Interviewer: The target is nicotine blue oxidoreductase, and the binder is a nanobody.

Target sequence: MKTNARCAGLVLAAGAGRRMGRPKALVRGPDGVSWVVRTARLLAEAGCSPVVVVLGAAADQVRAELSNEPVEVVEARDWTEGMSASLRAGLSALRTTSASDVTGPEAVVVVPVDVPGLTPAVVRRVADRAAGQGLVRATYQGAPGHPVVIGREHWDGVIASARGDEGARGYLREHRAELVECADLADGADVDRVEELPPGHG

Starting nanobody: QLQLVESGGGLVQAGGSMRLSCAASGSISTDYEGWHRQAPGKQRELVAAIVGANTYYDDSVKGRFTISRDNTKNTVYLQMNSLKVEDTAVYYCARLVVSRGAEMYWGQGTQVTVSS

Co-folded model of the target and the binder:
Amino acid sequence: MKTNARCAGLVLAAGAGRRMGRPKALVRGPDGVSWVVRTARLLAEAGCSPVVVVLGAAADQVRAELSNEPVEVVEARDWTEGMSASLRAGLSALRTTSASDVTGPEAVVVVPVDVPGLTPAVVRRVADRAAGQGLVRATYQGAPGHPVVIGREHWDGVIASARGDEGARGYLREHRAELVECADLADGADVDRVEELPPGHG
Amino acid sequence: QLQLVESGGGLVQAGGSMRLSCAASGSISTDYEGWHRQAPGKQRELVAAIVGANTYYDDSVKGRFTISRDNTKNTVYLQMNSLKVEDTAVYYCARLVVSRGAEMYWGQGTQVTVSS
């Protein structure tokens, strides 16, 4: 009998979107839904609980977007240090609330807001692969991307070693994270600039 | 408000030992207590950290440096043995405070100079 690992969701929404010209968390798709809300819902639909959103740039505006969503928020006050600050804030929040809870999440699925092509099917696939293992990274035609799944036993190591804008990349490489191909389920491209925006996004 | 004060730095010959101390003011519980260093012209890099009950070390210092904590003095130490010239840097202690938000607090830094 196969059981899925209990996964939390972690949305990285702290960036200023310098190359986009504004916070990417506040970009909207064709349906009018912000990327931060879309990403949080994506994780919840895939079965992640709790869903934690890391705020930084424009934190009050992003928080307002989430006011009707069943998410937990944490602010990375040092978000300007890069992805590592956001990742540490999110993992530390999860670690603290589930430190002695045997029924708490066994892993976390990490998704930045700037990958609007992601689907719940991708999240389910990578979460299934992470059960009992701990480290998974989605690939798209061989290129590494998101989601990333980090098992609970790796949270402290990632918190300790994440640096700059690399986030967990070094840790995942050192610990030989499993690569799981997902191009059949989603477009995994991140969007960093206005000219890269898909149709109807803005 | 959390303040961190490093002490113990200075000049030491290669092969020698030195202990850095980082005393914290305030009673705020933290999940991360660490030492980082920055050599001239380089980015600040992790040296050693305590995260929960576990310790972590950069490969370049593993086996030579030991991080420890004295909760009664609210102080974190870095014992540095078998020092090398490449260990020369400004050493910063850091603590991550997670309460309503998350913020890394840094000390002012202490110079460690290892002479050949």

Where is the site?

Designer: It spans target helices around Arg88 and Ala160, plus a strand and loop around Glu75 and Arg77. Numbering is sequential along each chain, without an antibody scheme. All structures and binding effects here are computed, not measured.

Interviewer: Round one is Val51Tyr + Arg100Gly. In the binder, CDR2's Val51 rests on target Asp156, Ile159 and Ala160, while CDR3's Arg100 lies near the like-charged target Arg77.

Designer: This is expected to hurt badly, and no reliable pose emerges. Tyrosine's bulk may outweigh any relief of repulsion.

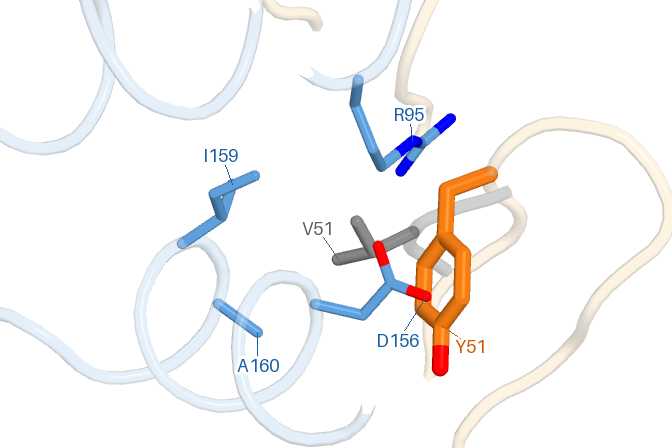
Val51Tyr beside target Arg95, Asp156, Ile159 and Ala160, with the old side chain gray, the new orange and the target's residues blue. Each close-up shows one of several predicted models, with close polar atoms joined by dashes; some don't hold up in repeat predictions, and the text doesn't count them.

Interviewer: What about Tyr32Val + Arg100Trp? Tyr32, in CDR1, leans on target Ile159 and Ala160.

Designer: The pair is expected to hurt greatly, leaving the placement uncertain. Valine may be too short to cover that nonpolar patch.

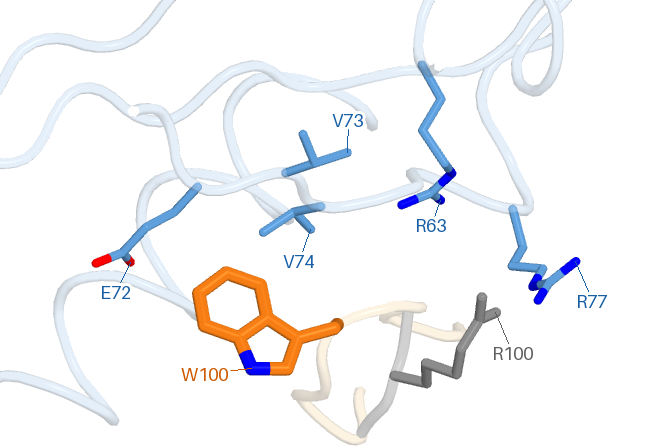
Arg100Trp near target Val73, Val74 and Arg77.

Interviewer: And Tyr32Trp + Leu96Ala? CDR3's Leu96 lies against target Arg88.

Designer: These too are expected to hurt severely. Without a dependable pose, neither change can be singled out.

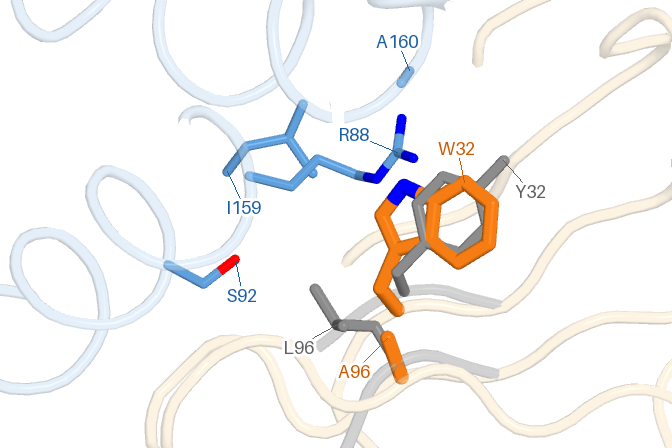
Tyr32Trp + Leu96Ala laid onto the parent's pose, with target Arg88, Ile159 and Ala160.

Interviewer: Tyr32Gly + Val51Tyr replaces both residues touching target Ile159.

Designer: It is expected to hurt. The pose is unresolved, though glycine plausibly gives up useful packing.

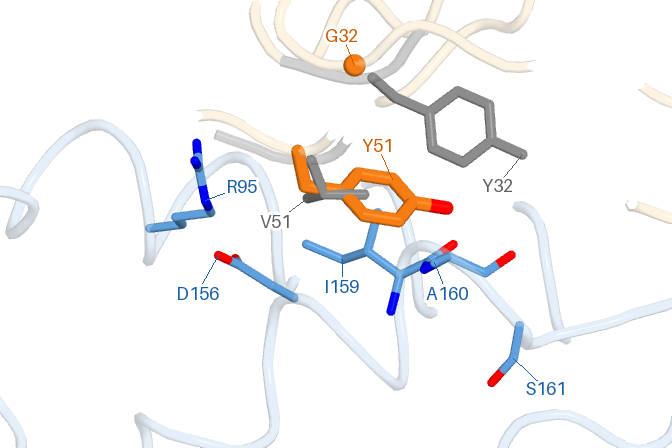
Tyr32Gly + Val51Tyr laid onto the parent's pose, with target Asp156, Ile159 and Ala160.

Interviewer: Next is Ala53Ser + Gly101Ser. Ala53 in CDR2 has no stable partner, and Gly101 in CDR3 grazes target Val74 and Glu75.

Designer: Together they are expected to help greatly, and this becomes the parent sequence for further changes. Ser101 settles against target Glu75 and Arg77, while Ser53 still lacks a partner. Binder Tyr32, Ala49 and Asn54 gain target Arg88, Ala160 and Asp156 respectively, though binder Tyr56 leaves target Asp156 and Gly157. Replacing flexible glycine may steady CDR3, but the two effects cannot be separated.

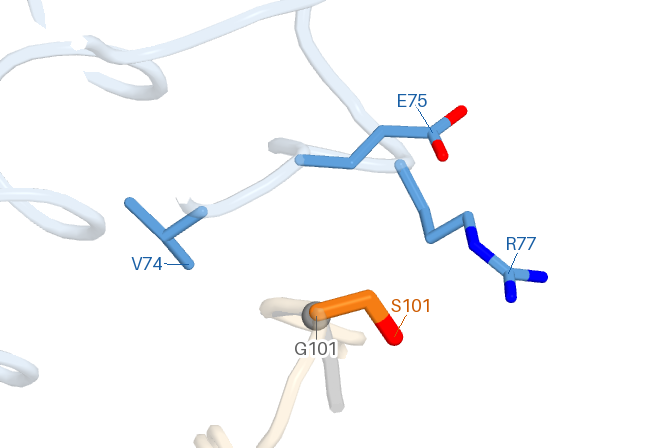
Gly101Ser beside target Val74, Glu75 and Arg77.

Interviewer: How about Asp31Tyr + Val51Ile? CDR1's Asp31 forms a salt bridge with target Arg95, and Val51 keeps its helix contacts.

Designer: They are expected to hurt sharply, with no convincing pose. Losing the charge pair or crowding the helix could be responsible.

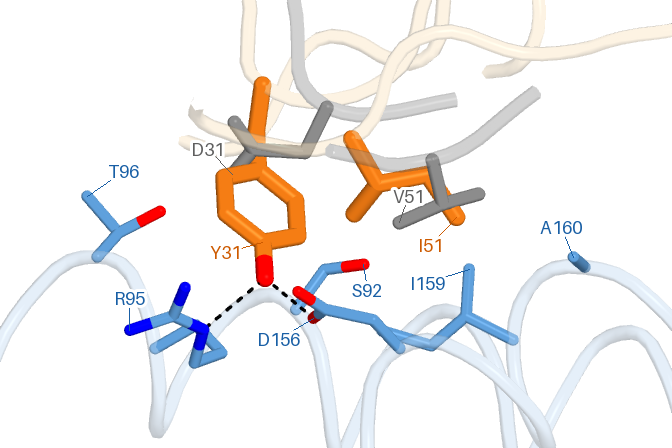
Asp31Tyr + Val51Ile among target Arg95, Thr96, Asp156 and Ile159.

Interviewer: Val51Arg + Ser101Ala alters that helix contact and the one with target Glu75 and Arg77.

Designer: This round is expected to hurt heavily and yields no trustworthy placement. Arginine may be too long for valine's space, despite the acidic target Asp156 nearby.

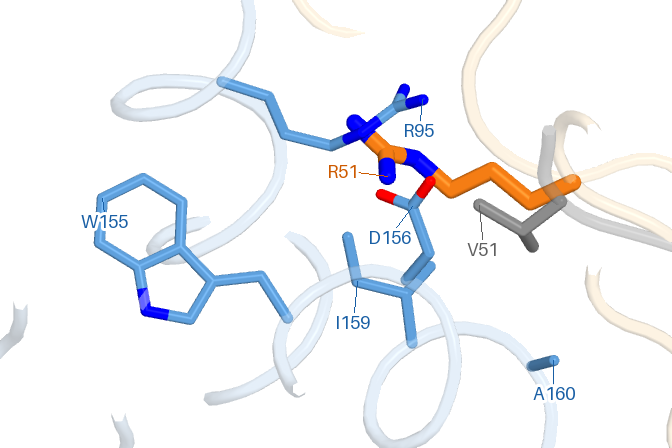
Val51Arg laid onto the parent's pose, with target Arg95, Trp155, Asp156 and Ile159.

Interviewer: Then comes Tyr32Trp + Asn54Ala + Met104Leu. On the target, Tyr32 touches Arg88, Ile159 and Ala160; CDR2's Asn54 meets Asp156 and Gly157; and CDR3's Met104 brushes Asp78 and Arg88.

Designer: The trio is expected to help and enters the parent sequence. Trp32 keeps tyrosine's partners and adds hydrogen bonds to the target backbone at Ile159 and Ala160. Ala54 retains target Asp156, Leu104 skims target Asp78, and binder Asp31 loses its salt bridge. Tryptophan's broad ring and NH donor plausibly suit this patch, so its earlier poor showing may reflect Leu96Ala or the different parent.

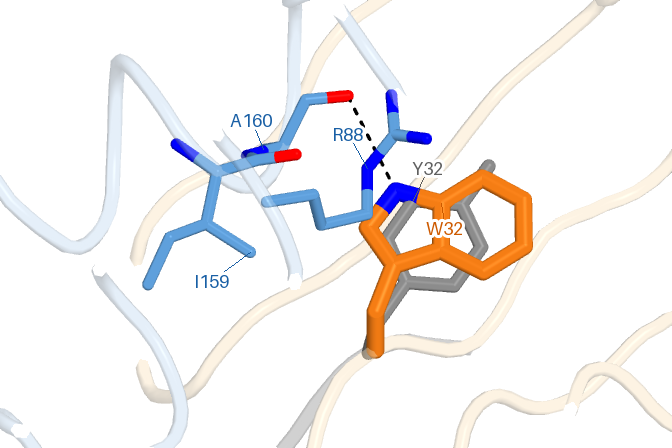
Tyr32Trp against target Arg88, Ile159 and Ala160.

Interviewer: What of Ala54His + Ala102Glu? Ala54 touches target Asp156. CDR3's Ala102 sits on target Ala89 and bonds backbone to backbone with target Glu75 and Arg77.

Designer: They are expected to hurt badly. No clear pose remains, but a long, charged glutamate probably fits poorly where the backbones come so close.

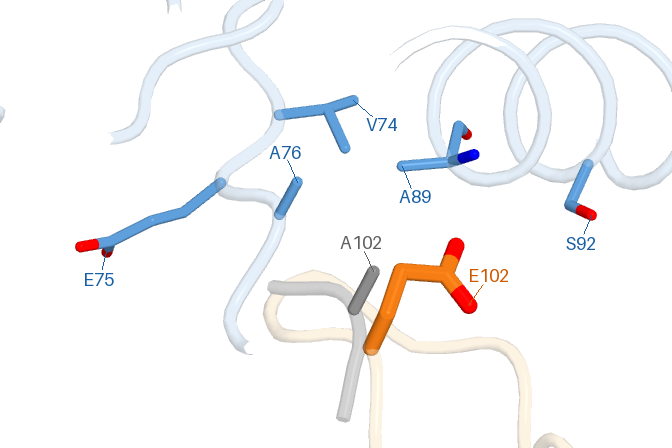
Ala102Glu near target Glu75, Ala76 and Ala89.

Interviewer: Gly52Ser + Ala54Gly + Tyr56Trp all fall in CDR2. Gly52 grazes target Arg95 and Asp156, Ala54's partner. Tyr56 covers target Ala160, Ser161 and Arg163, hydrogen bonding to the last.

Designer: The set is expected to hurt greatly. Trp56 keeps the packing without the bond, Gly54 loses steady contact, and Ser52 only brushes target Asp156. These losses may outweigh new polar contacts from binder Asp31 and Ser53.

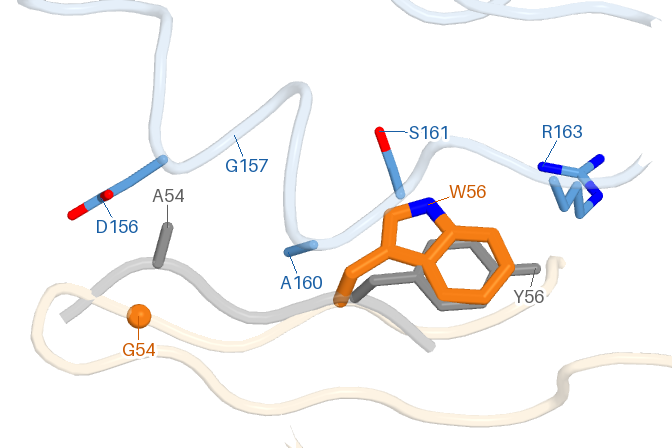
Ala54Gly + Tyr56Trp beside target Asp156, Ala160 and Arg163.

Interviewer: And Trp32Leu + Tyr56Glu + Ser101Lys, whose target partners include Ile159, Arg163 and Arg77 respectively?

Designer: That is expected to hurt severely. On the target, Leu32 reaches only Ile159, Glu56 loses Arg163, and Lys101 keeps only Glu75. Binder Asp58 gains a salt bridge to target Arg163, but binder Glu103 loses one to target Arg77. Both sides of the interface appear to loosen.

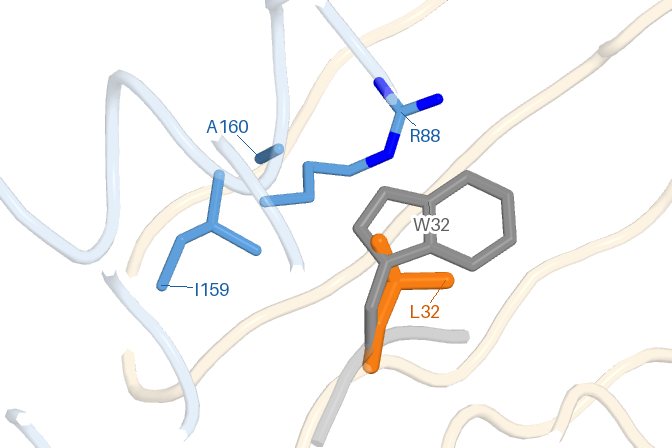
Trp32Leu with target Arg88, Ile159 and Ala160.

Interviewer: Next is Ser101Val + Leu104Met. Ser101 contacts target Glu75 and Arg77, while Leu104 hardly reaches target Asp78.

Designer: This is expected to help, and the parent sequence takes both. Val101 lies against target Arg77, and the restored Met104 stays peripheral. Valine may favor an extended backbone and suit arginine's nonpolar stem, though the contacts alone don't explain the gain.

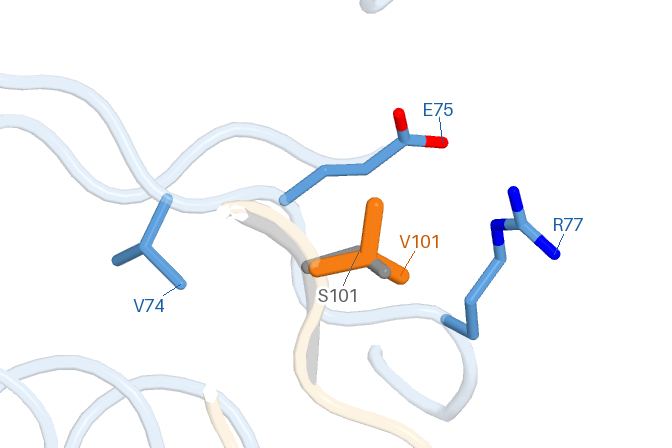
Ser101Val beside target Val74, Glu75 and Arg77.

Interviewer: What does Val51Tyr + Arg100Gly do on this parent? Val51 now also touches target Arg95, and Arg100 bonds to target Glu75 through their backbones.

Designer: It is expected to hurt. Both positions keep their contacts, but binder Asp31 loses target Ser92 and Thr96, and binder Ala49 loses target Ala160. The larger ring perhaps nudges its neighbors away.

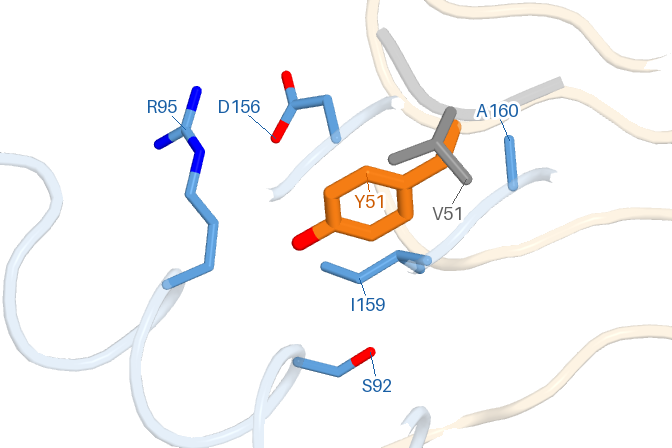
Val51Tyr among target Ser92, Arg95, Asp156, Ile159 and Ala160.

Interviewer: And Leu96Ile + Arg100Lys, at the contacts with target Arg88 and Glu75?

Designer: Although conservative, the pair is expected to hurt. The contacts persist and offer no explanation.

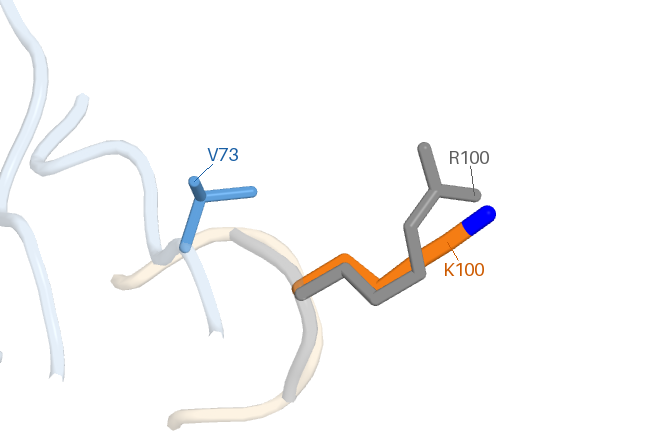
Arg100Lys near target Val73.

Interviewer: Trp32Tyr + Val51Tyr + Arg100Gly combines the earlier pair with a change to the ring bonded to target Ile159 and Ala160.

Designer: It is expected to hurt greatly, more than that pair alone. Tyr51 and Gly100 hold their contacts, while Tyr32 keeps target Arg88 and Ile159 but loses Ala160 and the backbone bonds. That comparison suggests tryptophan itself matters.

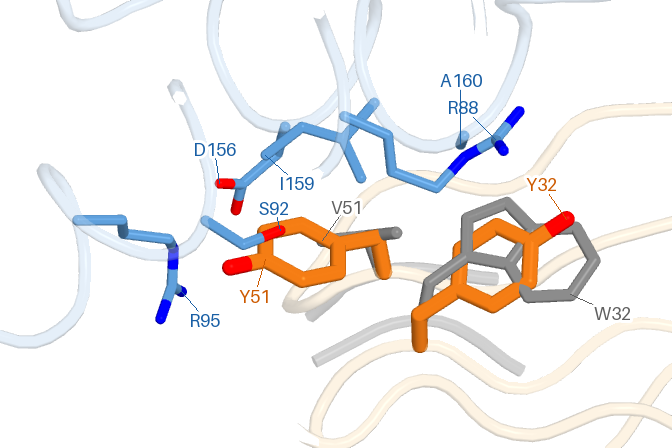
Trp32Tyr + Val51Tyr with target Arg88, Arg95, Ile159 and Ala160.

Interviewer: What about Tyr56Asn + Ser99Pro? Tyr56 still spans target Ala160, Ser161 and Arg163, and CDR3's Ser99 skims target Val74.

Designer: The combination is expected to hurt. Pro99 gains target Ala93 and Thr97, and binder Asp31 regains its salt bridge. However, Asn56 bonds to target Arg163 without lying against it, and binder Trp32 loses target Ala160. Thinner coverage of that helix may be the cost.

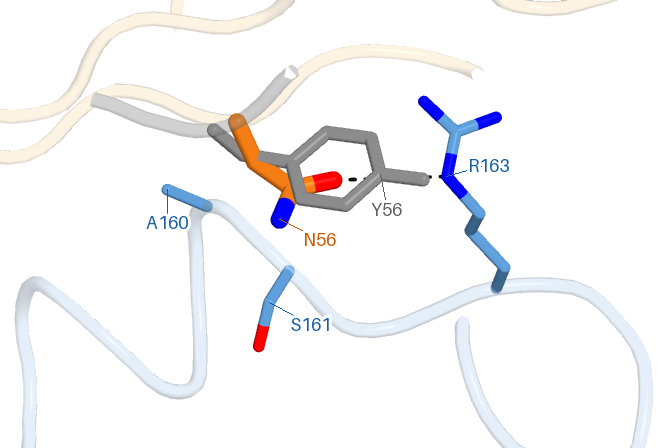
Tyr56Asn beside target Ala160, Ser161 and Arg163.

Interviewer: Which design ranks best overall?

Designer: The one from round twelve. Relative to the start it carries Tyr32Trp + Ala53Ser + Asn54Ala + Gly101Val, which together are expected to help greatly.

Its sequence: QLQLVESGGGLVQAGGSMRLSCAASGSISTDWEGWHRQAPGKQRELVAAIVGSATYYDDSVKGRFTISRDNTKNTVYLQMNSLKVEDTAVYYCARLVVSRVAEMYWGQGTQVTVSS

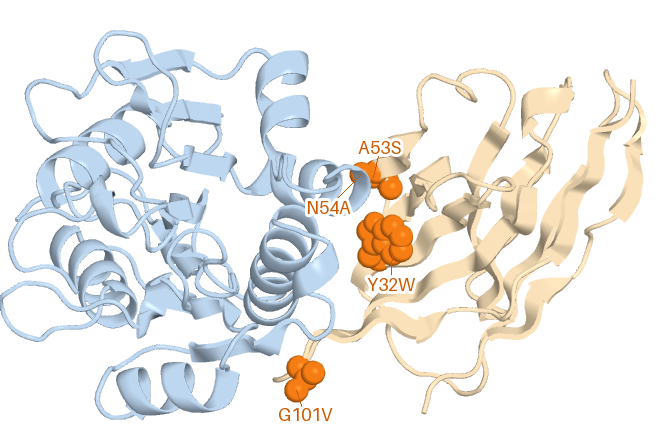
The whole final complex, with the target pale blue, the binder pale orange and side chains that differ from the start as orange spheres.

Interviewer: So what does this target want from a binder?

Designer: The predictions favor close coverage of the target helix around Ile159 and Ala160: tryptophan at binder position 32 for packing and backbone hydrogen bonds, compact valine at 51, and tyrosine at 56 to both cover and bond with target Arg163.

In CDR3, they favor backbone pairing with target Glu75 and Arg77, with a small alanine at 102. Binder Val101 and Glu103 meet target Arg77 through packing and a salt bridge, while binder Leu96 rests on target Arg88.

They disfavor larger residues at binder position 51, smaller ones at 32, and charges at 101 or 102. Because the changes come in groups, most of these single-position preferences remain inferences.